The starting design is an antibody Fv set against a 4Fe-4S ferredoxin from Bacillota, or possibly one domain of that protein.

Target: MVGHSELKDRSEATTSTADQDQRFSVERWATARGSWTLFPELCKGCGLCIERCPVDVIKWSPELGAYGTNRVTVKAEGCITCKICAYYCPDAAISVTVR

Starting Fv: VH: DVQLQESGPSLVKPSQTLSLTCSVTGDDESSLMWSWIRKFPGNRLEYMGYVIYNGKTRYNPSLKSRISITRDTSKNQYYLDLNSVTTEDTATYYCANGLGDYWGQGTLVTVSA VL: DIVLTQSPATLSVTPGNSVSLSCRASQSVMELLHWYQQKSHESPRLLIKYADELDSGIPSRFSGSGSGTDFTLSINSVETEDFGMYFCQQFFDLPMTFGGGTKLEIK

Folding the sequences together gives this model.
């Protein structure tokens, strides 16, 4: 039967880099106070965000990243939208927005 | 809105356990992290620790095994127990939500013989 | 533990003048630093989030700046309601720590 989805909205974001536009997948979860967004193609699976999350809601995803590397996911209903993970990510793979 | 209120004794004798309650009212949908913070005479603030929605805790190492923070989701309350207090534990104790979004009004606890 | 050093310890100012309060961290905390105001007989109130974002309802005369180890809280045209204690707090690493505070008082 129908499974539960943790994602409310999936879309592509367009960015411009040096010589050409790039498209990145965007996975966005609604949190109590805003949103938690991942760019899976940027996540290199370093695990810093998991280690530093004060509420322990960031986990390894069962899905791999764009090039077969590990990637993270979030239990958004537990997220306090503190932005710590976004500041710790060396690859800018996480964006946290407060509504 | 979320409101927090500390309650408990204002006077505790040395070597006893200080026990405080934080009662949470209002919209608690976003209340996922519950903290205790204390302010000593002389305005020094100390972050004591927190409990999160799944019961896990993180404590300031300075308090080691003396501290316990627990919660009762059915009563929408969380608790501080601080064992073996001394006069150096005299402080105003605050409960707080999140990373300091909401604070209780604080309760002064004096440790004296 | 990350130590936050606030200076000056006390700052006397005539209402209408502007002031800056300093918070220095013993190591980089990036932008993961909050500022709080605490008036006499009140609980702390969040003023500035993430070094430079005003919390909801905070007057625009307050502003924050800085990153890494050096942070500043500025108050343009101090009003009588602004007197009290100001604390910085880092949440970059555990245990979370507070600065020693700056007392803002009337000159």
């Amino acid at each position: 039967m129908v499974g539960h989805s943790e994602l409310k909205d999936r879309s592509e974001a367009t960015t411009s880099t040096a010589d050409q536009d790039q498209r990145f997948s965007v996975e966005r979860w609604a949190t109590a106070r805003g949103s938690w967004t991942l760019f899976p193609e940027l996540c290199k699976g370093c695990g810093l965000c998991i280690e530093r999350c004060p509420v322990d809601v960031i986990k390894w995803s069962p899905e791999l990243g764009a090039y077969g590397t590990n990637r993270v996911t979030v239990k958004a209903e537990g997220c306090i939208t503190c932005k710590i993970c976004a500041y710790y990510c060396p690859d800018a793979a996480i964006s946290v927005t407060v509504r | 809105d979320v409101q927090l209120q500390e309650s408990g004794p204002s006077l505790v004798k040395p070597s006893q356990t200080l026990s405080l309650t934080c009662s949470v009212t209002g919209d608690d949908e976003s209340s996922l992290m519950w903290s205790w913070i204390r302010k000593f005479p002389g305005n020094r603030l100390e972050y004591m620790g927190y409990v999160i929605y799944n019961g896990k805790t993180r404590y300031n190492p300075s308090l080691k095994s003396r501290i316990s923070i627990t919660r009762d989701t059915s009563k929408n309350q969380y608790y501080l127990d601080l064992n073996s207090v001394t006069t150096e534990d005299t402080a105003t104790y605050y409960c707080a939500n999140g990373l300091g979004d909401y604070w209780g009004q604080g309760t002064l606890v004096t440790v004296s013989a | 533990d990350i130590v936050l050093t606030q200076s000056p310890a006390t700052l006397s100012v005539t209402p209408g003048n502007s002031v800056s309060l300093s918070c220095r961290a013993s190591q980089s905390v990036m932008e993961l630093l909050h500022w709080y105001q605490q008036k006499s007989h009140e609980s702390p109130r969040l003023l500035i989030k993430y070094a430079d974002e005003l919390d909801s309802g905070i007057p625009s005369r307050f502003s924050g700046s800085g990153s890494g180890t050096d942070f500043t809280l500025s108050i343009n045209s101090v009003e009588t309601e602004d007197f009290g204690m100001y604390f910085c707090q880092q949440f970059f690493d555990l245990p979370m720590t507070f600065g020693g505070g700056t007392k803002l008082e009337i000159k």

H: and L: mark the heavy and light chains, each numbered sequentially, and unprefixed residues belong to the target. All structures here are computed, and every verdict on binding is a prediction, not a measurement.

The heavy chain sits mainly over target loops. H:Y50 hydrogen-bonds to the backbone of P54, H:M33 and H:I52 cover V55, and H:Y53 lies against V57, K75 and G78. H:L32 meets G78 and I80, while H:L99 meets I80 and C82. The light chain faces a helix, with L:M30, L:E31, L:L32, L:F91 and L:F92 gathered around I84, Y87 and Y88. Salt bridges join H:K56 to D56, H:D101 to R33, L:E53 to K83 and L:D93 to R52. This design is the first incumbent, the one against which variants are judged until another displaces it.

## Variant 1: CDR-H3

H:L99D is predicted to impair binding. The leucine rests against I80 and C82, and with aspartate the complex can no longer be modelled reliably. A short, charged side chain probably suits this nonpolar patch poorly, since it must shed water with no obvious partner to compensate.

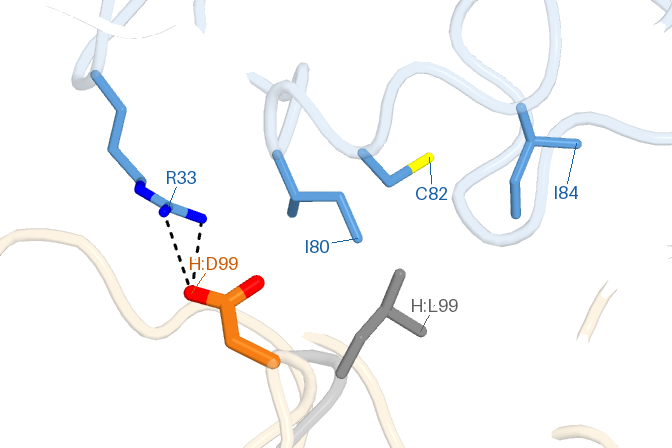
H:L99D near R33, I80, C82 and I84, with the old side chain gray, the new one orange and target residues blue. These views use one predicted model apiece and draw its polar contacts as dashes; the text goes by what most predictions agree on, which may be fewer bonds.

## Variant 2: CDR-H1 and CDR-L1

H:E29Y/L:L32W is predicted to be very harmful. H:E29 only grazes A32, whereas L:L32 nestles against I84 and Y87. Tryptophan may be too bulky for that space, but the variant's placement is uncertain and the two changes cannot be separated.

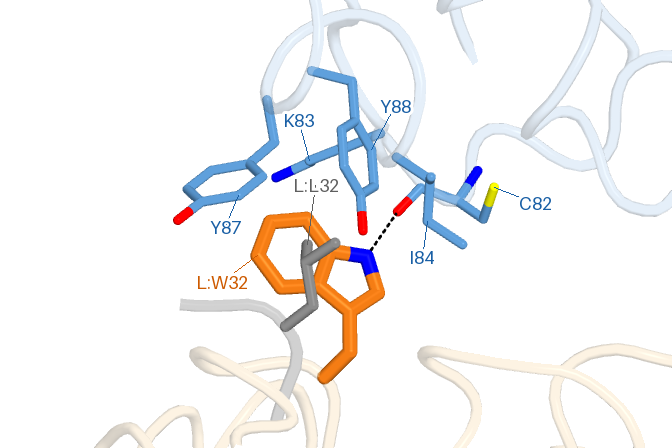
L:L32W beside C82, K83, I84, Y87 and Y88.

## Variant 3: CDR-H2

H:I52V is predicted to be harmless, though no gain, so the incumbent stays. Valine keeps the contact that isoleucine makes with V55. Both are branched and nonpolar, and the extra carbon of isoleucine seems dispensable here.

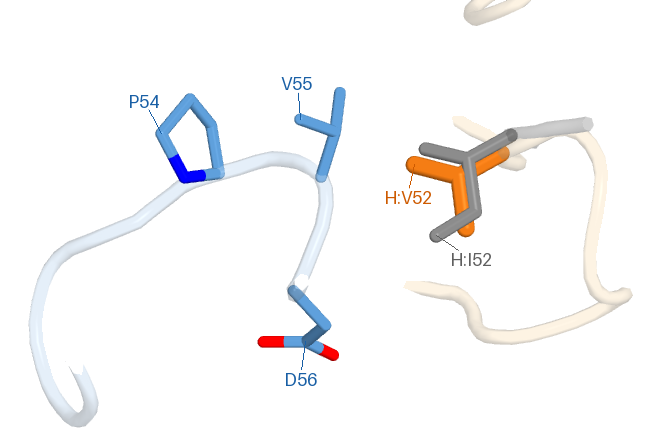
H:I52V with P54, V55 and D56.

## Variant 4: CDR-H2 and CDR-L3

H:Y53W/L:F92M leaves predicted binding about level and is not carried forward. The tryptophan still lies against V57 and K75, giving up G78 but gaining a hydrogen bond to the backbone of V55. The methionine stays against Y88 and adds a hydrogen bond to it through its own backbone. Either both changes are tolerated or their effects cancel.

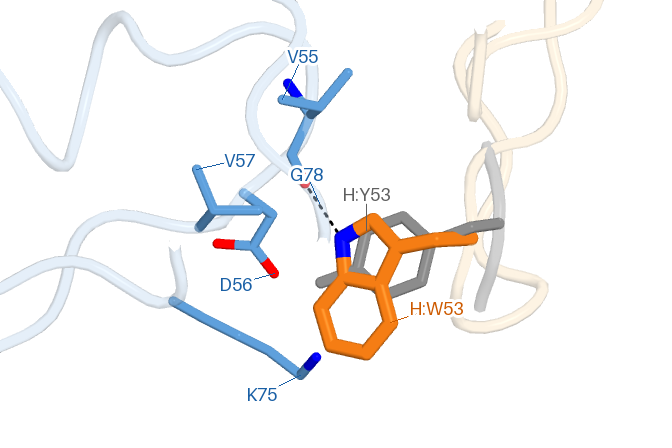
H:Y53W among V55, D56, V57, K75 and G78.

## Variant 5: CDR-L1 and CDR-L3

L:L32F/L:F92L is predicted to be harmful. In effect it moves an aromatic ring from the position facing Y88 to the one facing I84 and Y87. The new contacts cannot be read with confidence, but with the overall composition unchanged, the result suggests that shape at each position matters more than total hydrophobicity.

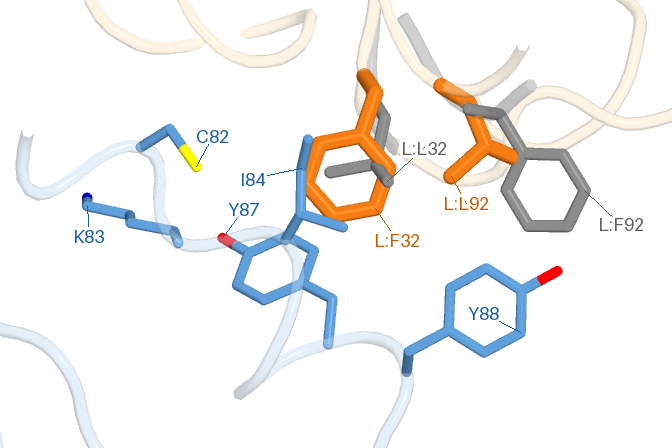
L:L32F and L:F92L with C82, K83, I84, Y87 and Y88.

## Variant 6: CDR-L1 and CDR-L3

With L:L32F/L:F91Y, the prediction is for severely impaired binding. Both original side chains touch I84, and both replacements are larger, with tyrosine also bringing a hydroxyl that needs a partner. Crowding around I84 is plausible, although there is no dependable model to confirm it.

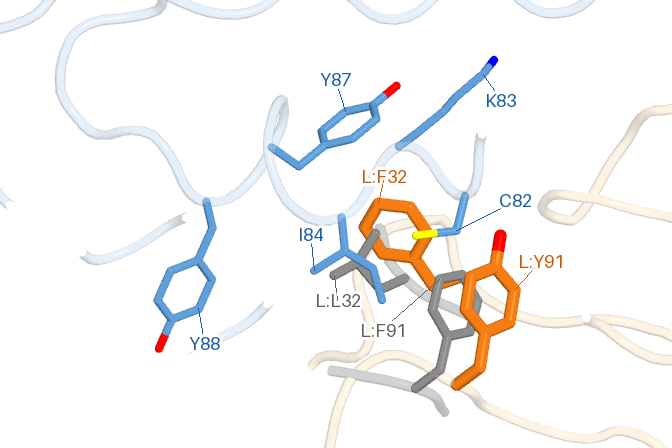
L:L32F and L:F91Y around C82, K83, I84, Y87 and Y88.

## Variant 7: CDR-L1 and CDR-L3

L:L32K/L:F91L is predicted to impair binding greatly. The same two neighbours of I84 change, and the docking is left unresolved. Lysine would bring a positive charge to a nonpolar contact near K83, while leucine offers less surface than phenylalanine. Either could contribute.

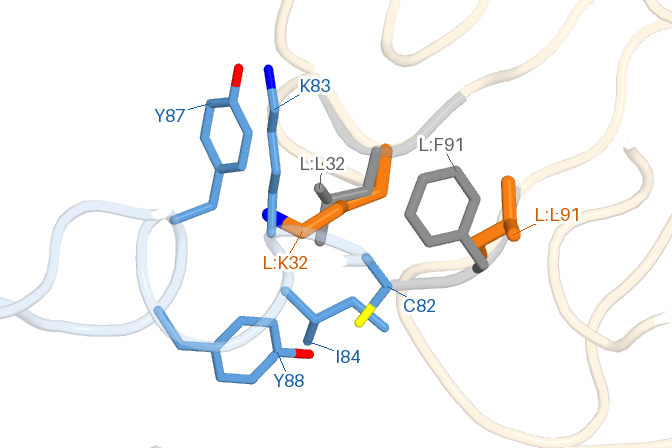
L:L32K and L:F91L laid onto the earlier design's pose, with C82, K83, I84, Y87 and Y88.

## Variant 8: CDR-H3

The pair H:L99Y/H:Y102E is predicted to be highly harmful. H:L99 covers I80 and C82, while H:Y102 just brushes R33. Glutamate might in principle pair with that arginine, but no trustworthy arrangement emerges. The tyrosine may fit poorly where leucine sits, though the loss cannot be assigned to it alone.

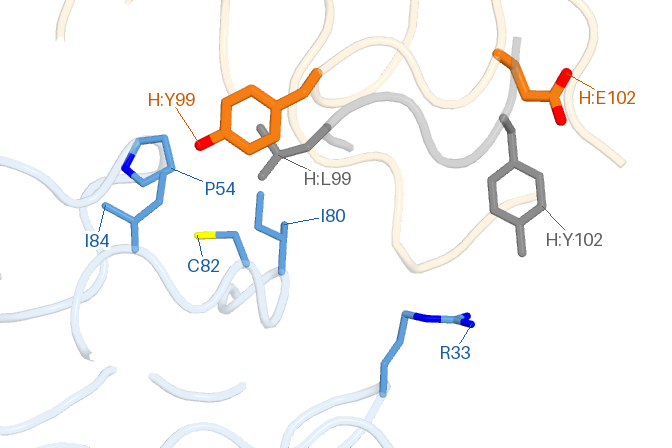
H:L99Y and H:Y102E near R33, P54, I80, C82 and I84.

## Variant 9: CDR-H3 and CDR-L1

H:Y102R/L:L32I is predicted to impair binding. Arginine would put a like charge near R33, and isoleucine, though the same size as leucine, branches closer to the backbone and would present a different shape to I84 and Y87. Both explanations are conjecture, because the modelled complex is unreliable.

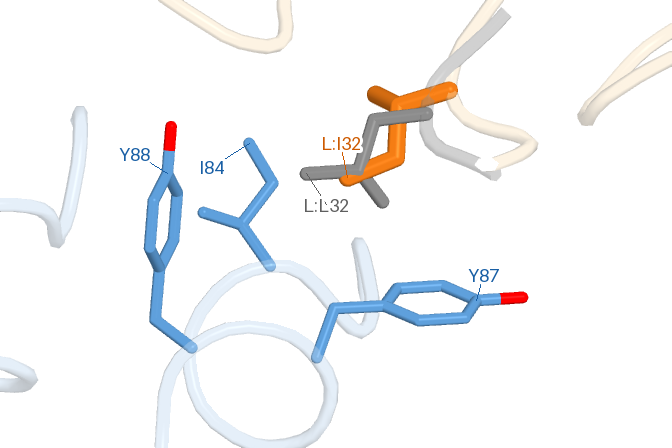
L:L32I facing I84, Y87 and Y88.

## Variant 10: CDR-H3 and CDR-L1

H:D101E/L:M30F is predicted to improve binding greatly, and it becomes the incumbent. The longer glutamate keeps the salt bridge to R33 and now also lies along that residue. Phenylalanine takes over the methionine's contact with Y87, offering a rigid ring to an aromatic partner.

The surroundings adjust too. K83 switches its salt bridge from L:E53 to L:E31 and gains contact with L:L32, H:R58 hydrogen-bonds to the backbone of C53, and L:F91 leaves I84. Better reach and a better ring contact may both help, but neither change is tested alone.

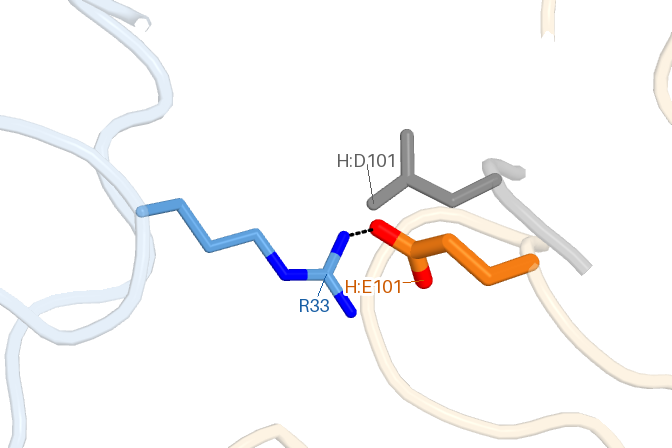
H:D101E beside R33.

## Variant 11: CDR-L1 and CDR-L2

L:E31W/L:E53F is predicted to be very harmful. In the incumbent, L:E31 pairs with K83 and both touches and hydrogen-bonds to Y87, while L:E53 only skims V98. The variant cannot be placed with any certainty. Removing both acids that have partnered K83, and adding bulky rings instead, is a likely cause.

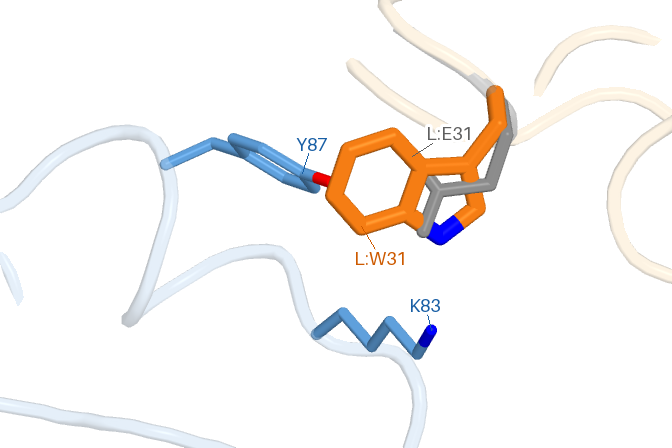
L:E31W laid onto the earlier design's pose, with K83 and Y87.

## Variant 12: CDR-H1 and CDR-L1

For H:M33S/L:E31D, binding is predicted to be strongly impaired. The small serine hardly reaches V55, which methionine covers. Aspartate preserves the salt bridge to K83 and the hydrogen bond to Y87 but no longer rests against that tyrosine, and H:L99 loses C82. Since these polar links survive, lost nonpolar contact is the likelier explanation, whichever change contributes more.

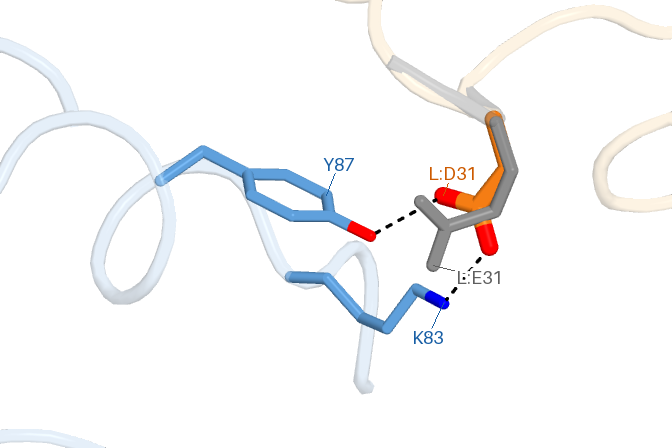
L:E31D with K83 and Y87.

## Variant 13: CDR-H1 and CDR-L1

H:S30D/L:L32F is predicted to impair binding sharply, and it yields no convincing complex. H:S30 has no consistent contact with the target, whereas L:L32 now touches K83, I84 and Y87. Suspicion falls on the phenylalanine, which has accompanied a loss in every pairing, though an effect of the added charge is not excluded.

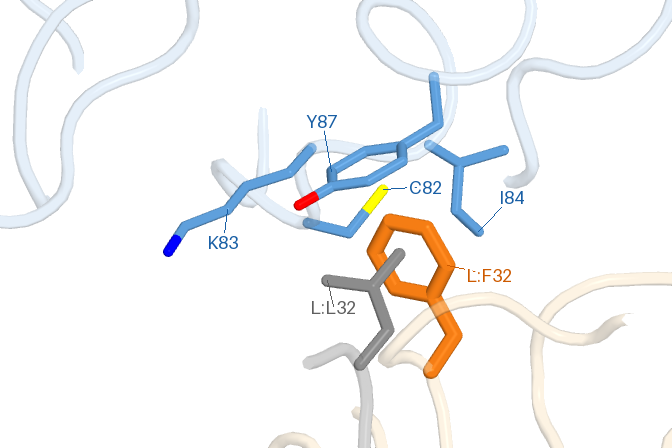
L:L32F against C82, K83, I84 and Y87.

## Variant 14: CDR-L1

L:L32A, on its own, is predicted to be very harmful. Alanine still touches Y87 but cannot reach K83 or I84. L:E31 also loses its salt bridge to K83 and its hydrogen bond to Y87, and L:D93 loses a hydrogen bond to Y88. K83 returns to L:E53 and L:F92 meets Y87, without making up the difference. The leucine appears both to fill space and to hold its polar neighbours in register.

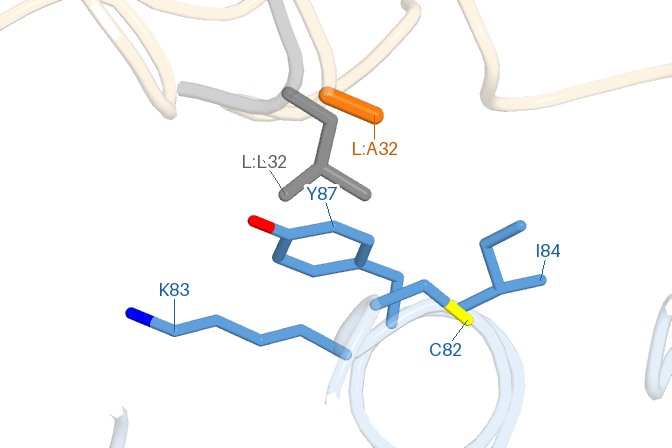
L:L32A with C82, K83, I84 and Y87.

## Variant 15: CDR-H1

H:L32D is predicted to be helpful, and this variant takes over as incumbent. By now the leucine contacts only G78, and the aspartate makes just glancing contact with V55 and I80. H:M33 gains P54, while H:R58 loses its hydrogen bond to C53. The contacts do not clearly explain the gain, although a smaller, polar residue may let the neighbouring methionine settle better.

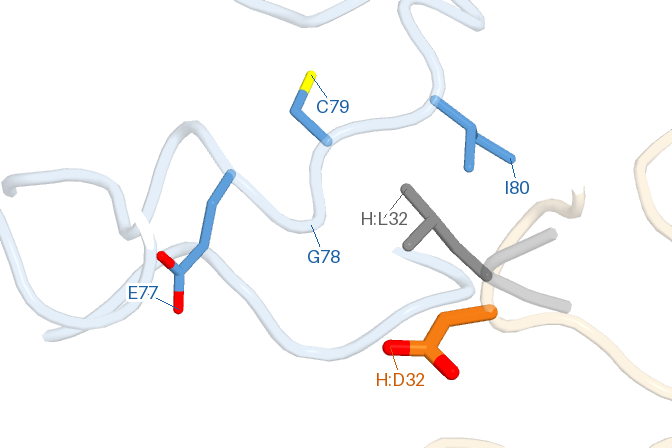
H:L32D near E77, G78, C79 and I80.

## Variant 16: CDR-L3

The single change L:F92L is predicted to impair binding severely. Phenylalanine spans Y87 and Y88 in the incumbent, but leucine keeps only Y88, and across the interface H:M33 loses P54. Methionine was tolerated here in an earlier pairing, so the need may be for reach more than for an aromatic ring as such.

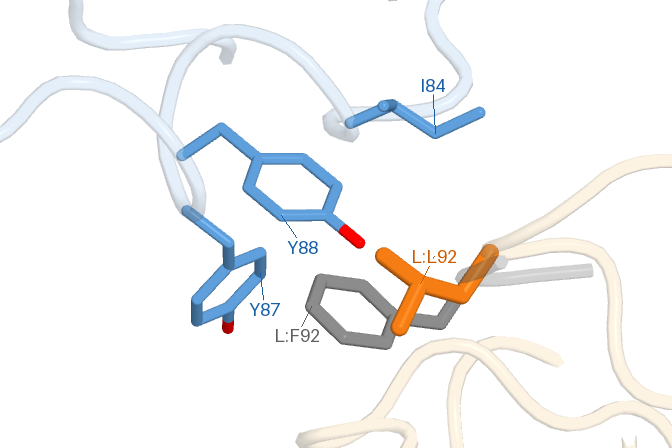
L:F92L beside I84, Y87 and Y88.

## Variant 17: CDR-L1

L:E31N is predicted to be harmful. Asparagine maintains the hydrogen bond to Y87 but, being shorter and neutral, neither lies against the ring nor forms a salt bridge with K83. Together with the aspartate variant, this suggests that both the length and the charge of glutamate are useful.

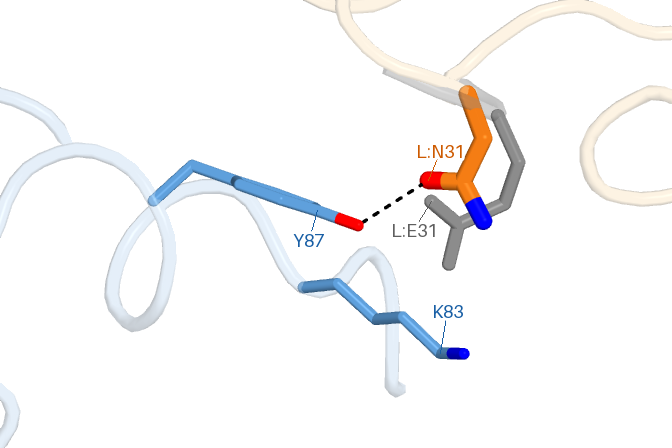
L:E31N with K83 and Y87.

## What the target asks of a binder

The best design overall is variant 15, which carries H:L32D/H:D101E/L:M30F. It is predicted to bind far better than the start, and its interface is modelled with confidence.

Final Fv: VH: DVQLQESGPSLVKPSQTLSLTCSVTGDDESSDMWSWIRKFPGNRLEYMGYVIYNGKTRYNPSLKSRISITRDTSKNQYYLDLNSVTTEDTATYYCANGLGEYWGQGTLVTVSA VL: DIVLTQSPATLSVTPGNSVSLSCRASQSVFELLHWYQQKSHESPRLLIKYADELDSGIPSRFSGSGSGTDFTLSINSVETEDFGMYFCQQFFDLPMTFGGGTKLEIK

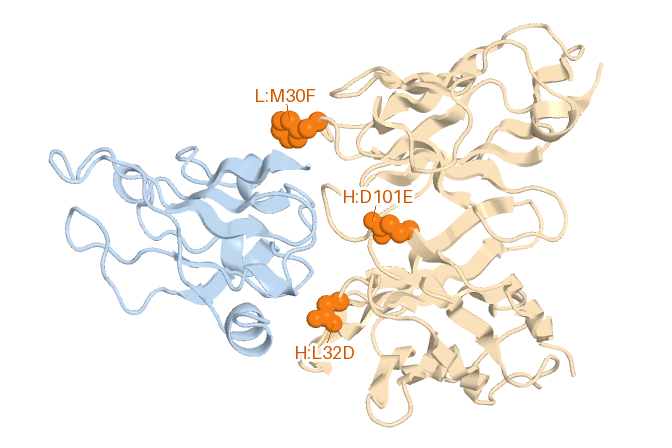
The final complex, with the target pale blue, the binder pale orange and side chains that differ from the start as orange spheres.

The predictions favor closely fitted cover for K83, I84, Y87 and Y88. Leucine at L:32 is central, and every variant replacing it fares worse, although only alanine is tested alone. Beside it, they favor glutamate at L:31 to engage both K83 and Y87, and phenylalanine at L:92 to span the tyrosines. Phenylalanine at L:30 and glutamate at H:101, facing Y87 and R33 respectively, are favored as a pair.

On the heavy chain, the predictions favor leucine at H:99 against I80 and C82, and probably a long nonpolar side chain at H:33 over P54, V55 and I80. Aspartate is preferred to leucine at H:32, while H:52 accepts valine or isoleucine. The final model also holds the backbone of P54 with H:Y50, D56 with H:N54 and H:K56, and R52 with L:D93, though none of these binder positions is varied.

The changes to avoid, on these predictions, are an acid at H:99, shortened side chains at L:31, L:32 or L:92, and probably extra bulk or charge around I84.